# Fitting an antibody to a DUF2922 protein

A leucine on one of the target's helices sits where the starting antibody's heavy chain (HC) and light chain (LC) meet, touched by both. The target is a DUF2922 domain-containing protein from Secundilactobacillus odoratitofui, possibly a single domain of it.

Target sequence: MTMIPIIDSLTATLQLRFKDDEGKLHTFSFPKAAQDLPSDTVGEAMKTIAELNLFTRNGTQLYRKPVSGAYVNIKTNTIYSA

Starting antibody Fv: VH: EVQLVESGGGLVQPGGSLRLSCAASGFTLSFLLMHWVRQAPGKGLEWVGWILAFPGLTNYADSVKGRFTISADTSKNTAYLQMNSLRAEDTAVYYCARGGSDPGYDSSYRVTMSYWGQGTLVTVSS VL: DIQMTQSPSSLSASVGDRVTITCRASQDISYRLAWYQQKPGKAPKLLIYSADTLQSGVPSRFSGSGSGTDFTLTISSLQPEDFATYYCQQNGRGLFTFGQGTKVEIK

This is the structural model for those sequences.
Amino acid sequence: MTMIPIIDSLTATLQLRFKDDEGKLHTFSFPKAAQDLPSDTVGEAMKTIAELNLFTRNGTQLYRKPVSGAYVNIKTNTIYSA
Amino acid sequence: EVQLVESGGGLVQPGGSLRLSCAASGFTLSFLLMHWVRQAPGKGLEWVGWILAFPGLTNYADSVKGRFTISADTSKNTAYLQMNSLRAEDTAVYYCARGGSDPGYDSSYRVTMSYWGQGTLVTVSS
Amino acid sequence: DIQMTQSPSSLSASVGDRVTITCRASQDISYRLAWYQQKPGKAPKLLIYSADTLQSGVPSRFSGSGSGTDFTLTISSLQPEDFATYYCQQNGRGLFTFGQGTKVEIK
Repeated sequence: MTMIPIIDSLTATLQLRFKDDEGKLHTFSFPKAAQDLPSDTVGEAMKTIAELNLFTRNGTQLYRKPVSGAYVNIKTNTIYSA
Repeated sequence: EVQLVESGGGLVQPGGSLRLSCAASGFTLSFLLMHWVRQAPGKGLEWVGWILAFPGLTNYADSVKGRFTISADTSKNTAYLQMNSLRAEDTAVYYCARGGSDPGYDSSYRVTMSYWGQGTLVTVSS
Repeated sequence: DIQMTQSPSSLSASVGDRVTITCRASQDISYRLAWYQQKPGKAPKLLIYSADTLQSGVPSRFSGSGSGTDFTLTISSLQPEDFATYYCQQNGRGLFTFGQGTKVEIK
């Protein structure tokens, strides 16, 4: 029996986190975002998203206050495949 | 220094398609809100839609949903309006406009239309 | 959807007059209102954003007021270059709606 390695994968998601008017966290996730964006550039985009007032729930703006932007990387190394 | 130049307007038959371009200079389009606004001859302004190229968000007026698509080519610093299934009522001058870039916290300046192009005329007629 | 109704639809005034244009939103939009000026054959120009904040380079004779549903643009002393059409515009909930416009004509 010959083991054939499966392709390693690295997936990167940009997660933008906001607080709503009640202080609860909400996440926008962008799985194909450009890498290595400067923090001030991400911050300006988050301020624009907040000012757009895209979503409300019972009068509460979900993306009210920018909190953080983070790249979340998931690396998959397949060690066996039939 | 900030400039927006629309192009691609012209005469098209009903049911046809047309793509407008908004070439931007003096700023990086990817990180600022870009609007399309139209004005039928002798009529008021009508918002068409916006794009925030980073992180890839769009929205549209109900009158154009499903027929118009806004996109951007960040390598060319250009926004596009793809118009399909055109109707006579789509006849208008089409403007692109850019949001503000330097307001205080919680200001709506970022989402208003601070800079405008010259407009391009689209005529939908037999 | 949020509708924006401007009043009046047109007016005639003399140089030096105080001009008032009103805009009413069908729903509470807080301070999310802008005013634009458009001269014939030209693109619109932003005058006021956030209901009462004057855009850089706009003469101080322009002012905005209001919040919630009722908004006012005032020109304290009309000048010949103020002959134009004025639009209010709401920017709530990711949507943008212009009022129908107010044409200001010189007597």

Every structure and every verdict on binding here is computed, not measured. Numbering runs sequentially along each chain; antibody residues carry HC or LC, and unprefixed ones, such as that leucine, Leu52, are the target's. Each round mutates the parent, the best design so far, and only a winner's mutations carry forward.

## Round 1

HC Arg110, in CDR-H3, forms salt bridges with Glu44 and Glu51; HC Gly104 has no steady contact. What follows from HC Arg110 to Glu with HC Gly104 to Tyr?

Prediction: The variant scores below the parent. Both new residues only graze the target, and the HC Arg110 bridges vanish. Acid facing acids is the likely problem.

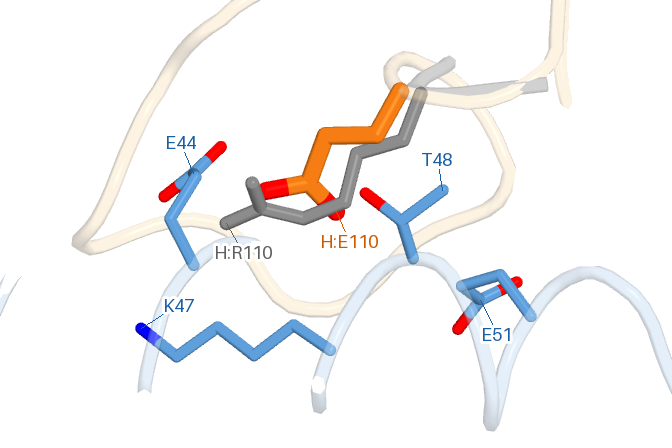
HC Arg110 to Glu beside Glu44 and Glu51, with the old side chain gray, the new orange and target residues blue. Dashes in these pictures mark polar contacts in a single prediction; only those that persist from model to model count as bonds in the text.

## Round 2

HC Leu33, in CDR-H1, rests on Leu52, and HC Pro55, in CDR-H2, on Phe30 and Ile49. How do HC Leu33 to Tyr and HC Pro55 to Trp fare?

Prediction: The modelled interface deteriorates sharply, leaving no reliable pose. Either ring might crowd these hydrophobic contacts.

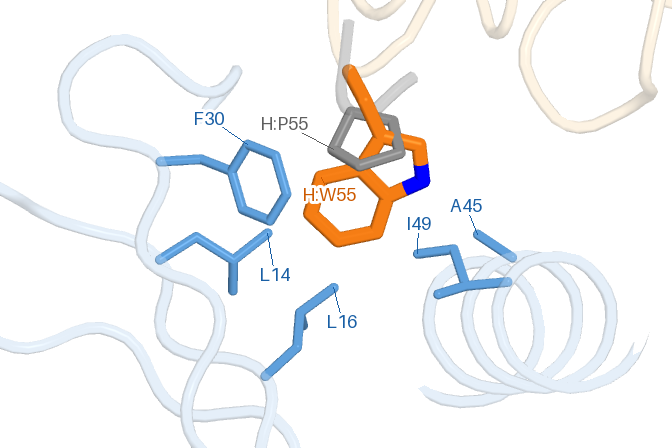
HC Pro55 to Trp, overlaid on the parent's pose, near Phe30 and Ile49.

## Round 3

HC Leu57 lies against Phe30 and Ile49. What about HC Leu57 to Val, with HC Leu33 to Ile over Leu52?

Prediction: This pair comes out behind. HC Ile33 still meets Leu52, but the shorter HC Val57 misses Ile49, suggesting that reach matters as well as hydrophobicity.

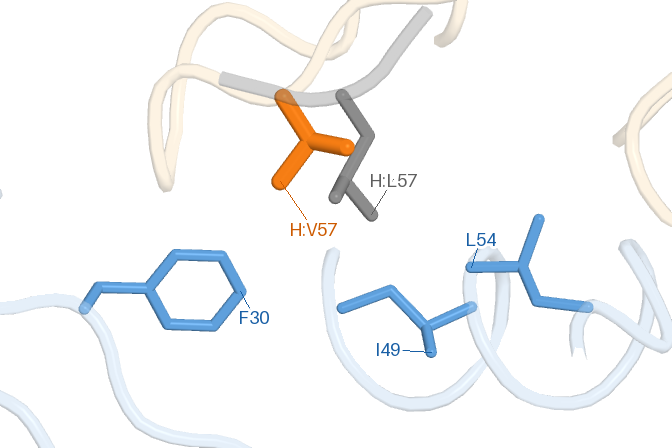
HC Leu57 to Val near Phe30 and Ile49.

## Round 4

HC Trp50 covers Leu52 and Leu54, while LC Asn91 brushes Glu51 and Leu52. What do HC Trp50 to Ser and LC Asn91 to Asp bring?

Prediction: The modelled interface deteriorates. Neither replacement holds a contact, and the LC loses contacts with Asn53. Serine probably leaves the leucines uncovered, though the added acid may contribute.

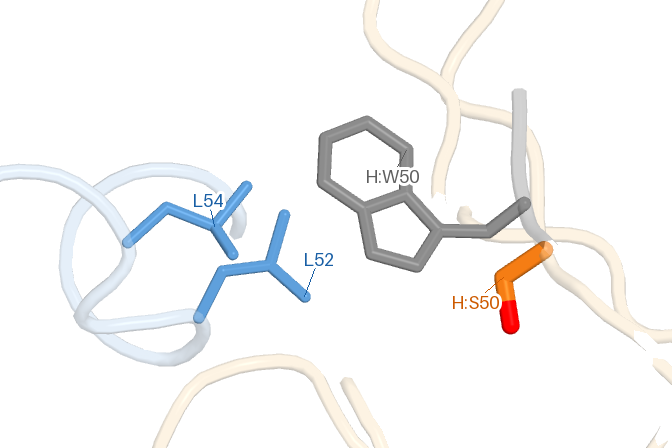
HC Trp50 to Ser near Leu52 and Leu54.

## Round 5

HC Val111 sits against Glu51 and Leu52; HC Asp106 skims Glu51. Do HC Val111 to Leu and HC Asp106 to Gly change the picture?

Prediction: The variant scores level with the parent. HC Leu111 keeps valine's partners, so a slightly larger side chain seems to fit, although glycine makes no contact and LC contacts with Asn53 slip.

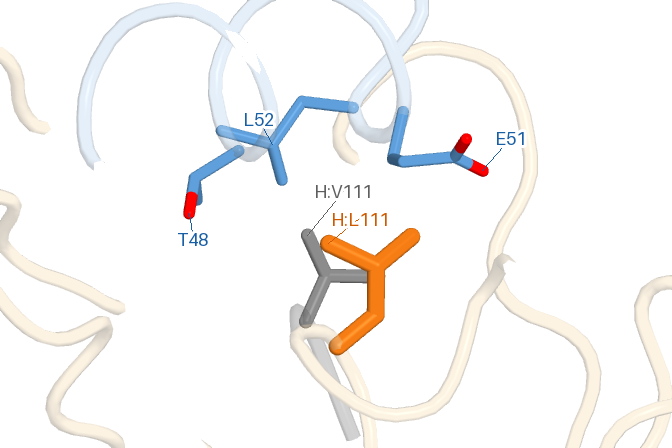
HC Val111 to Leu near Glu51 and Leu52.

## Round 6

LC Arg32, in CDR-L1, hydrogen-bonds to Glu51's backbone and leans on Asn53. What if LC Arg32 to Lys accompanies HC Leu33 to Tyr at Leu52?

Prediction: The design falls far behind, with no dependable pose. Tyrosine, shared with round 2, is the likelier cause, though it is never tested alone.

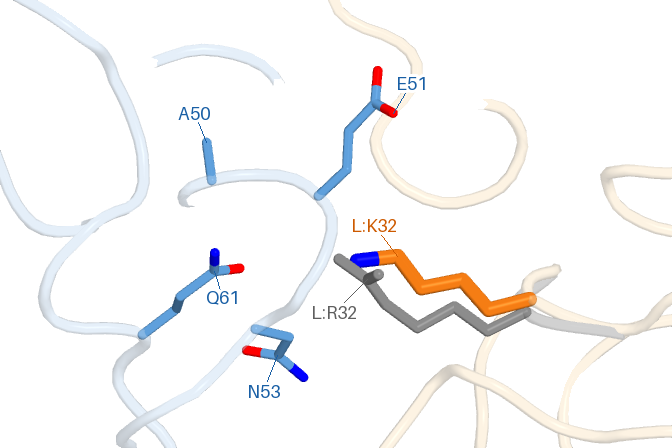
LC Arg32 to Lys, overlaid on the parent's pose, near Glu51 and Asn53.

## Round 7

HC Leu33 and HC Val111 both touch Leu52. Where do HC Leu33 to Gln and HC Val111 to Leu land?

Prediction: They score below the parent. HC Leu111 keeps its contacts, but glutamine scarcely reaches Leu52, and contacts with Ile49 and Asn53 lapse. Given round 5, the polar amide looks the poorer match.

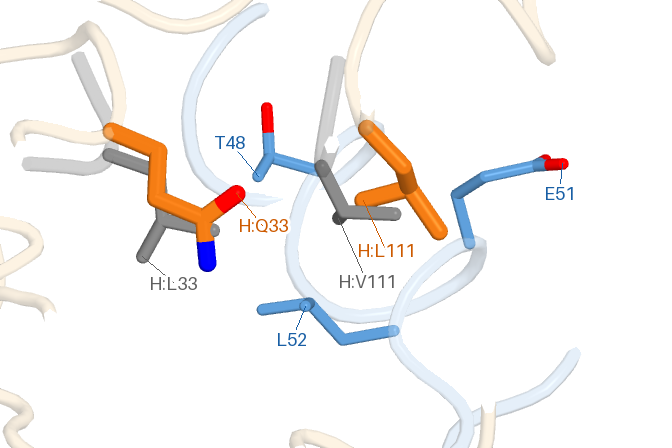
HC Leu33 to Gln and HC Val111 to Leu around Leu52.

## Round 8

LC Gly94, in CDR-L3, makes a backbone-to-backbone hydrogen bond with Leu52; LC Arg32 holds Glu51 and Asn53. What comes of LC Gly94 to Asp with LC Arg32 to Gly?

Prediction: The modelled interface deteriorates. Both positions disengage, and LC Arg93 loses its backbone bond to Asn53. Close backbone pairing may depend on glycine's small size.

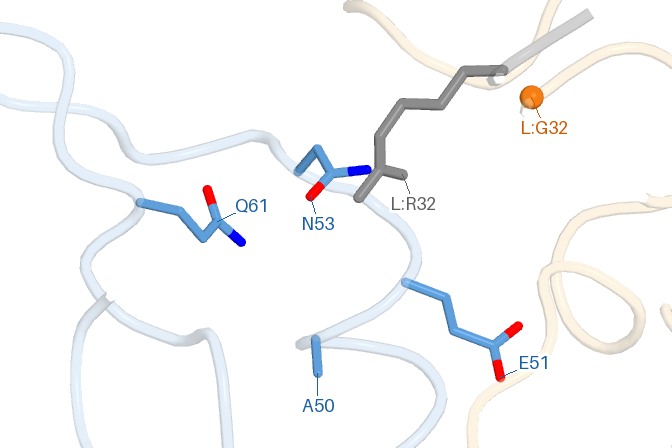
LC Arg32 to Gly near Glu51 and Asn53.

## Round 9

HC Tyr109 lightly touches Glu51, whose backbone LC Arg32 binds. How about HC Tyr109 to Ile and LC Arg32 to Phe?

Prediction: The result is about even. Isoleucine grazes Glu51 and phenylalanine grazes Asn53, without the hydrogen bond. New CDR-H3 contacts with Lys47 and Pro66 may compensate.

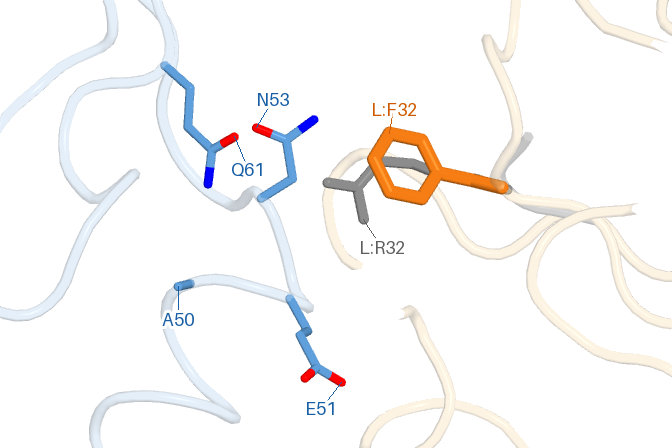
LC Arg32 to Phe near Glu51 and Asn53.

## Round 10

HC Phe54 nestles among Leu14, Leu37, Val42 and Ala45, and HC Arg110 bridges Glu44 and Glu51. What happens with HC Phe54 to Leu and HC Arg110 to Lys?

Prediction: The variant roughly ties the parent. Leucine retains only Leu37; lysine keeps the Glu44 bridge and a backbone bond to Glu51. Preserving positive charge appears sufficient here.

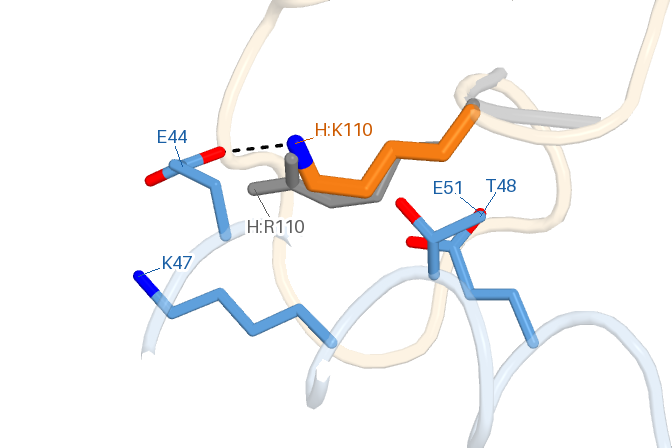
HC Arg110 to Lys near Glu44, Lys47 and Glu51.

## Round 11

HC Ser107 just reaches Glu51. What is the effect of HC Ser107 to Asp, with HC Leu33 to Trp against Leu52?

Prediction: The pair scores far below the parent, and no trustworthy pose emerges. Tryptophan may be too bulky, and aspartate may repel Glu51.

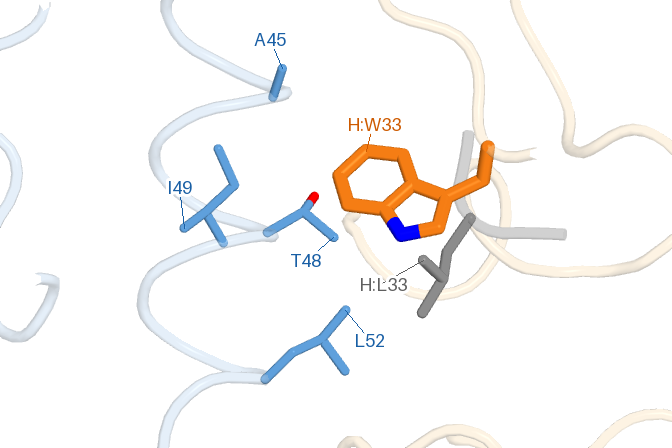
HC Leu33 to Trp near Thr48 and Leu52.

## Round 12

HC Pro55 meets Phe30 and Ile49, and LC Gly94 pairs with Leu52's backbone. How does the interface take HC Pro55 to Tyr and LC Gly94 to Met?

Prediction: It deteriorates severely in the model, and placement becomes uncertain. Both mutations add bulk and alter backbone preferences, so either could be responsible.

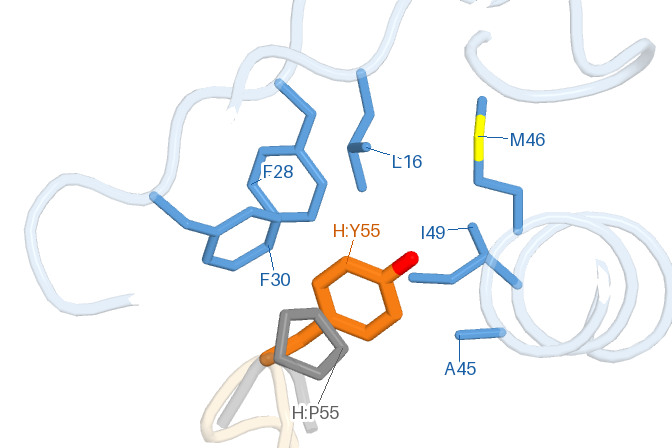
HC Pro55 to Tyr near Phe30 and Ile49.

## Round 13

HC Leu33 and LC Gly94 approach Leu52 through side chain and backbone respectively. What about HC Leu33 to Asn with LC Gly94 to Leu?

Prediction: This variant comes out far behind, without a convincing pose. Asparagine is small, so crowding cannot be the whole story at HC position 33; lost hydrophobic contact or the missing glycine could explain it.

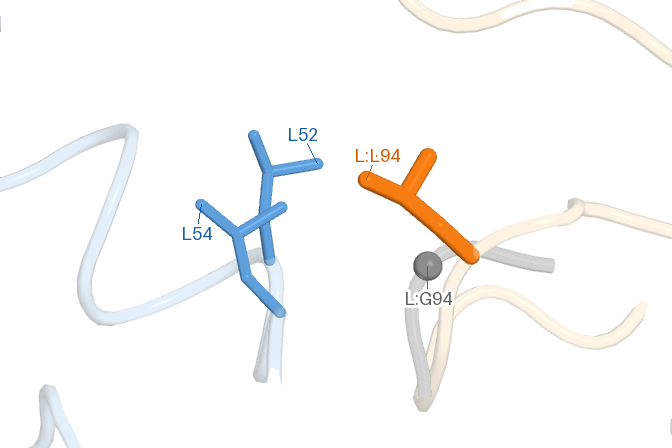
LC Gly94 to Leu near Leu52 and Leu54.

## Round 14

HC Pro103 and HC Tyr105, in CDR-H3, have no steady target contacts. What do HC Pro103 to Ser and HC Tyr105 to Glu do?

Prediction: The modelled interface improves, and this becomes the parent. HC Glu105 forms a salt bridge with Lys65, serine brushes Glu51, and HC Asp106 now pairs with Arg64. Matching this basic strand plausibly helps, perhaps aided by a more flexible loop.

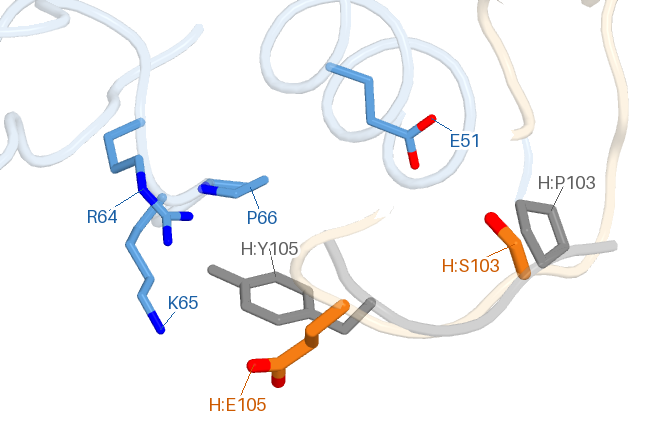
HC Pro103 to Ser and HC Tyr105 to Glu near Glu51, Arg64 and Lys65.

## Round 15

HC Leu57 now touches Phe28, Phe30 and Ile49, while HC Phe54 keeps its hydrophobic neighbours around Leu37. Where do HC Phe54 to Lys and HC Leu57 to Ile lead?

Prediction: Neither design comes out ahead. Isoleucine preserves leucine's contacts, and lysine lies along Ala34 and Leu37, presumably using its carbon chain. The phenyl ring seems dispensable.

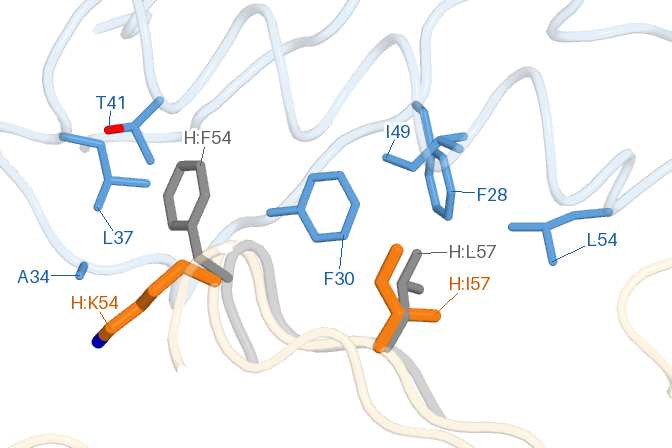
HC Phe54 to Lys and HC Leu57 to Ile near Phe28, Phe30 and Leu37.

## Round 16

HC Asp106 bridges Arg64, and HC Leu57 covers Phe28, Phe30 and Ile49. How do HC Asp106 to Glu and HC Leu57 to Arg compare?

Prediction: They come out behind the parent. Glutamate keeps the bridge, but arginine retains only Phe28, so charge on this hydrophobic patch is the likelier cost.

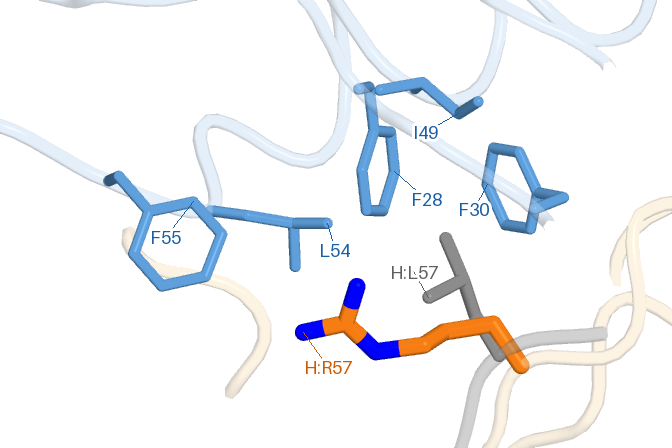
HC Leu57 to Arg near Phe28, Phe30 and Ile49.

## Round 17

LC Arg93 only skims Leu52 and Asn53; HC Phe54 contacts Leu14, Leu37, Val42 and Ala45. What results from HC Phe54 to His with LC Arg93 to Ile?

Prediction: The variant scores above the parent and replaces it. Histidine keeps only Leu37 and isoleucine remains peripheral, while HC Phe31 gains Glu44 and HC Leu52 gains Ala45. The loops may settle more snugly, but the contacts do not clearly explain the gain.

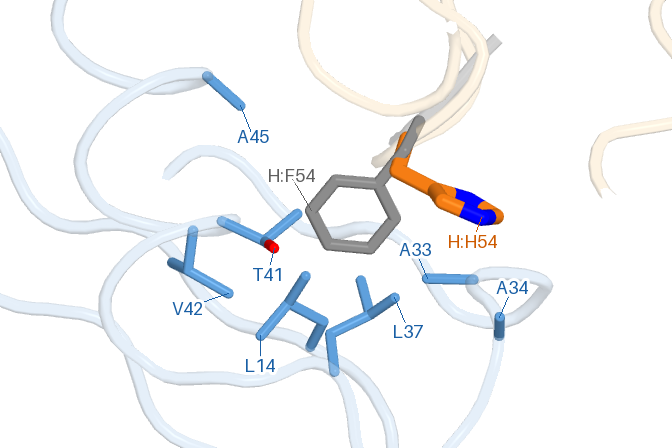
HC Phe54 to His near Leu14, Leu37, Val42 and Ala45.

## Round 18

HC Leu33 now rests on Thr48 and Leu52, and HC Leu57 on Phe28 and Phe30. What about HC Leu33 to Arg with HC Leu57 to Ile?

Prediction: The design scores far below the parent and has no reliable pose. Since round 15 tolerated isoleucine, a long, charged arginine against Leu52 is the main suspect.

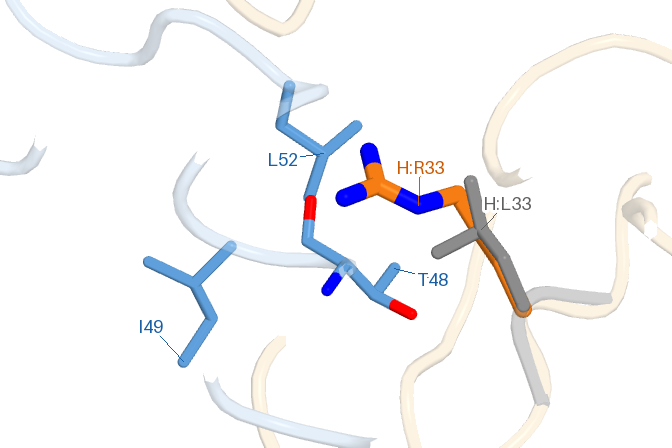
HC Leu33 to Arg, overlaid on the parent's pose, near Thr48 and Leu52.

## What this target wants

The best design comes from round 17, carrying HC Phe54 to His, HC Pro103 to Ser, HC Tyr105 to Glu and LC Arg93 to Ile. It is predicted to be far ahead of the start, with moderate confidence in its interface.

Final sequence: VH: EVQLVESGGGLVQPGGSLRLSCAASGFTLSFLLMHWVRQAPGKGLEWVGWILAHPGLTNYADSVKGRFTISADTSKNTAYLQMNSLRAEDTAVYYCARGGSDSGEDSSYRVTMSYWGQGTLVTVSS VL: DIQMTQSPSSLSASVGDRVTITCRASQDISYRLAWYQQKPGKAPKLLIYSADTLQSGVPSRFSGSGSGTDFTLTISSLQPEDFATYYCQQNGIGLFTFGQGTKVEIK

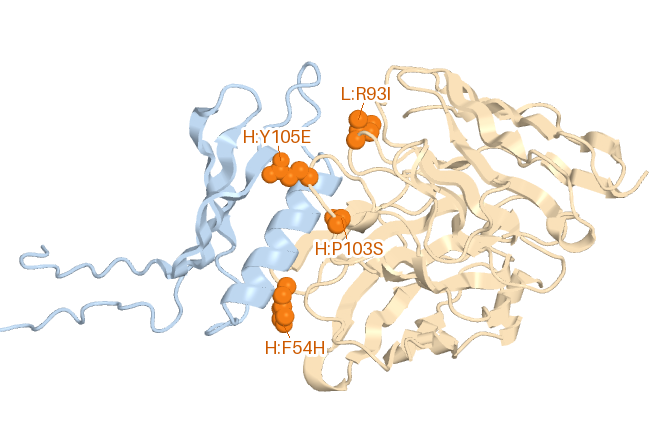
The final complex, target pale blue and antibody pale orange, with side chains that differ from the start as orange spheres.

The predictions favor a hydrophobic cradle for Leu52, built from HC Leu33, HC Trp50, HC Val111 and LC Phe96, with LC Gly94 pairing backbones. Over Phe28, Phe30 and Ile49, they favor HC Pro55 and leucine or isoleucine at HC position 57. HC position 54 accepts varied side chains.

Around that core, they favor a positive residue at HC position 110, facing Glu44 and Glu51, and acids at HC positions 105 and 106, toward Arg64 and Lys65. The final model shows HC Asp106 bridging Arg64 and HC Ser103 hydrogen-bonding to Glu51, though the Lys65 bridge is no longer evident.

Mutations always came in pairs, so individual blame remains an inference. Still, the predictions argue against replacing HC Leu33 or LC Gly94, putting large rings at HC position 55, shrinking HC Trp50, shortening or charging HC Leu57, and reversing the charge of HC Arg110.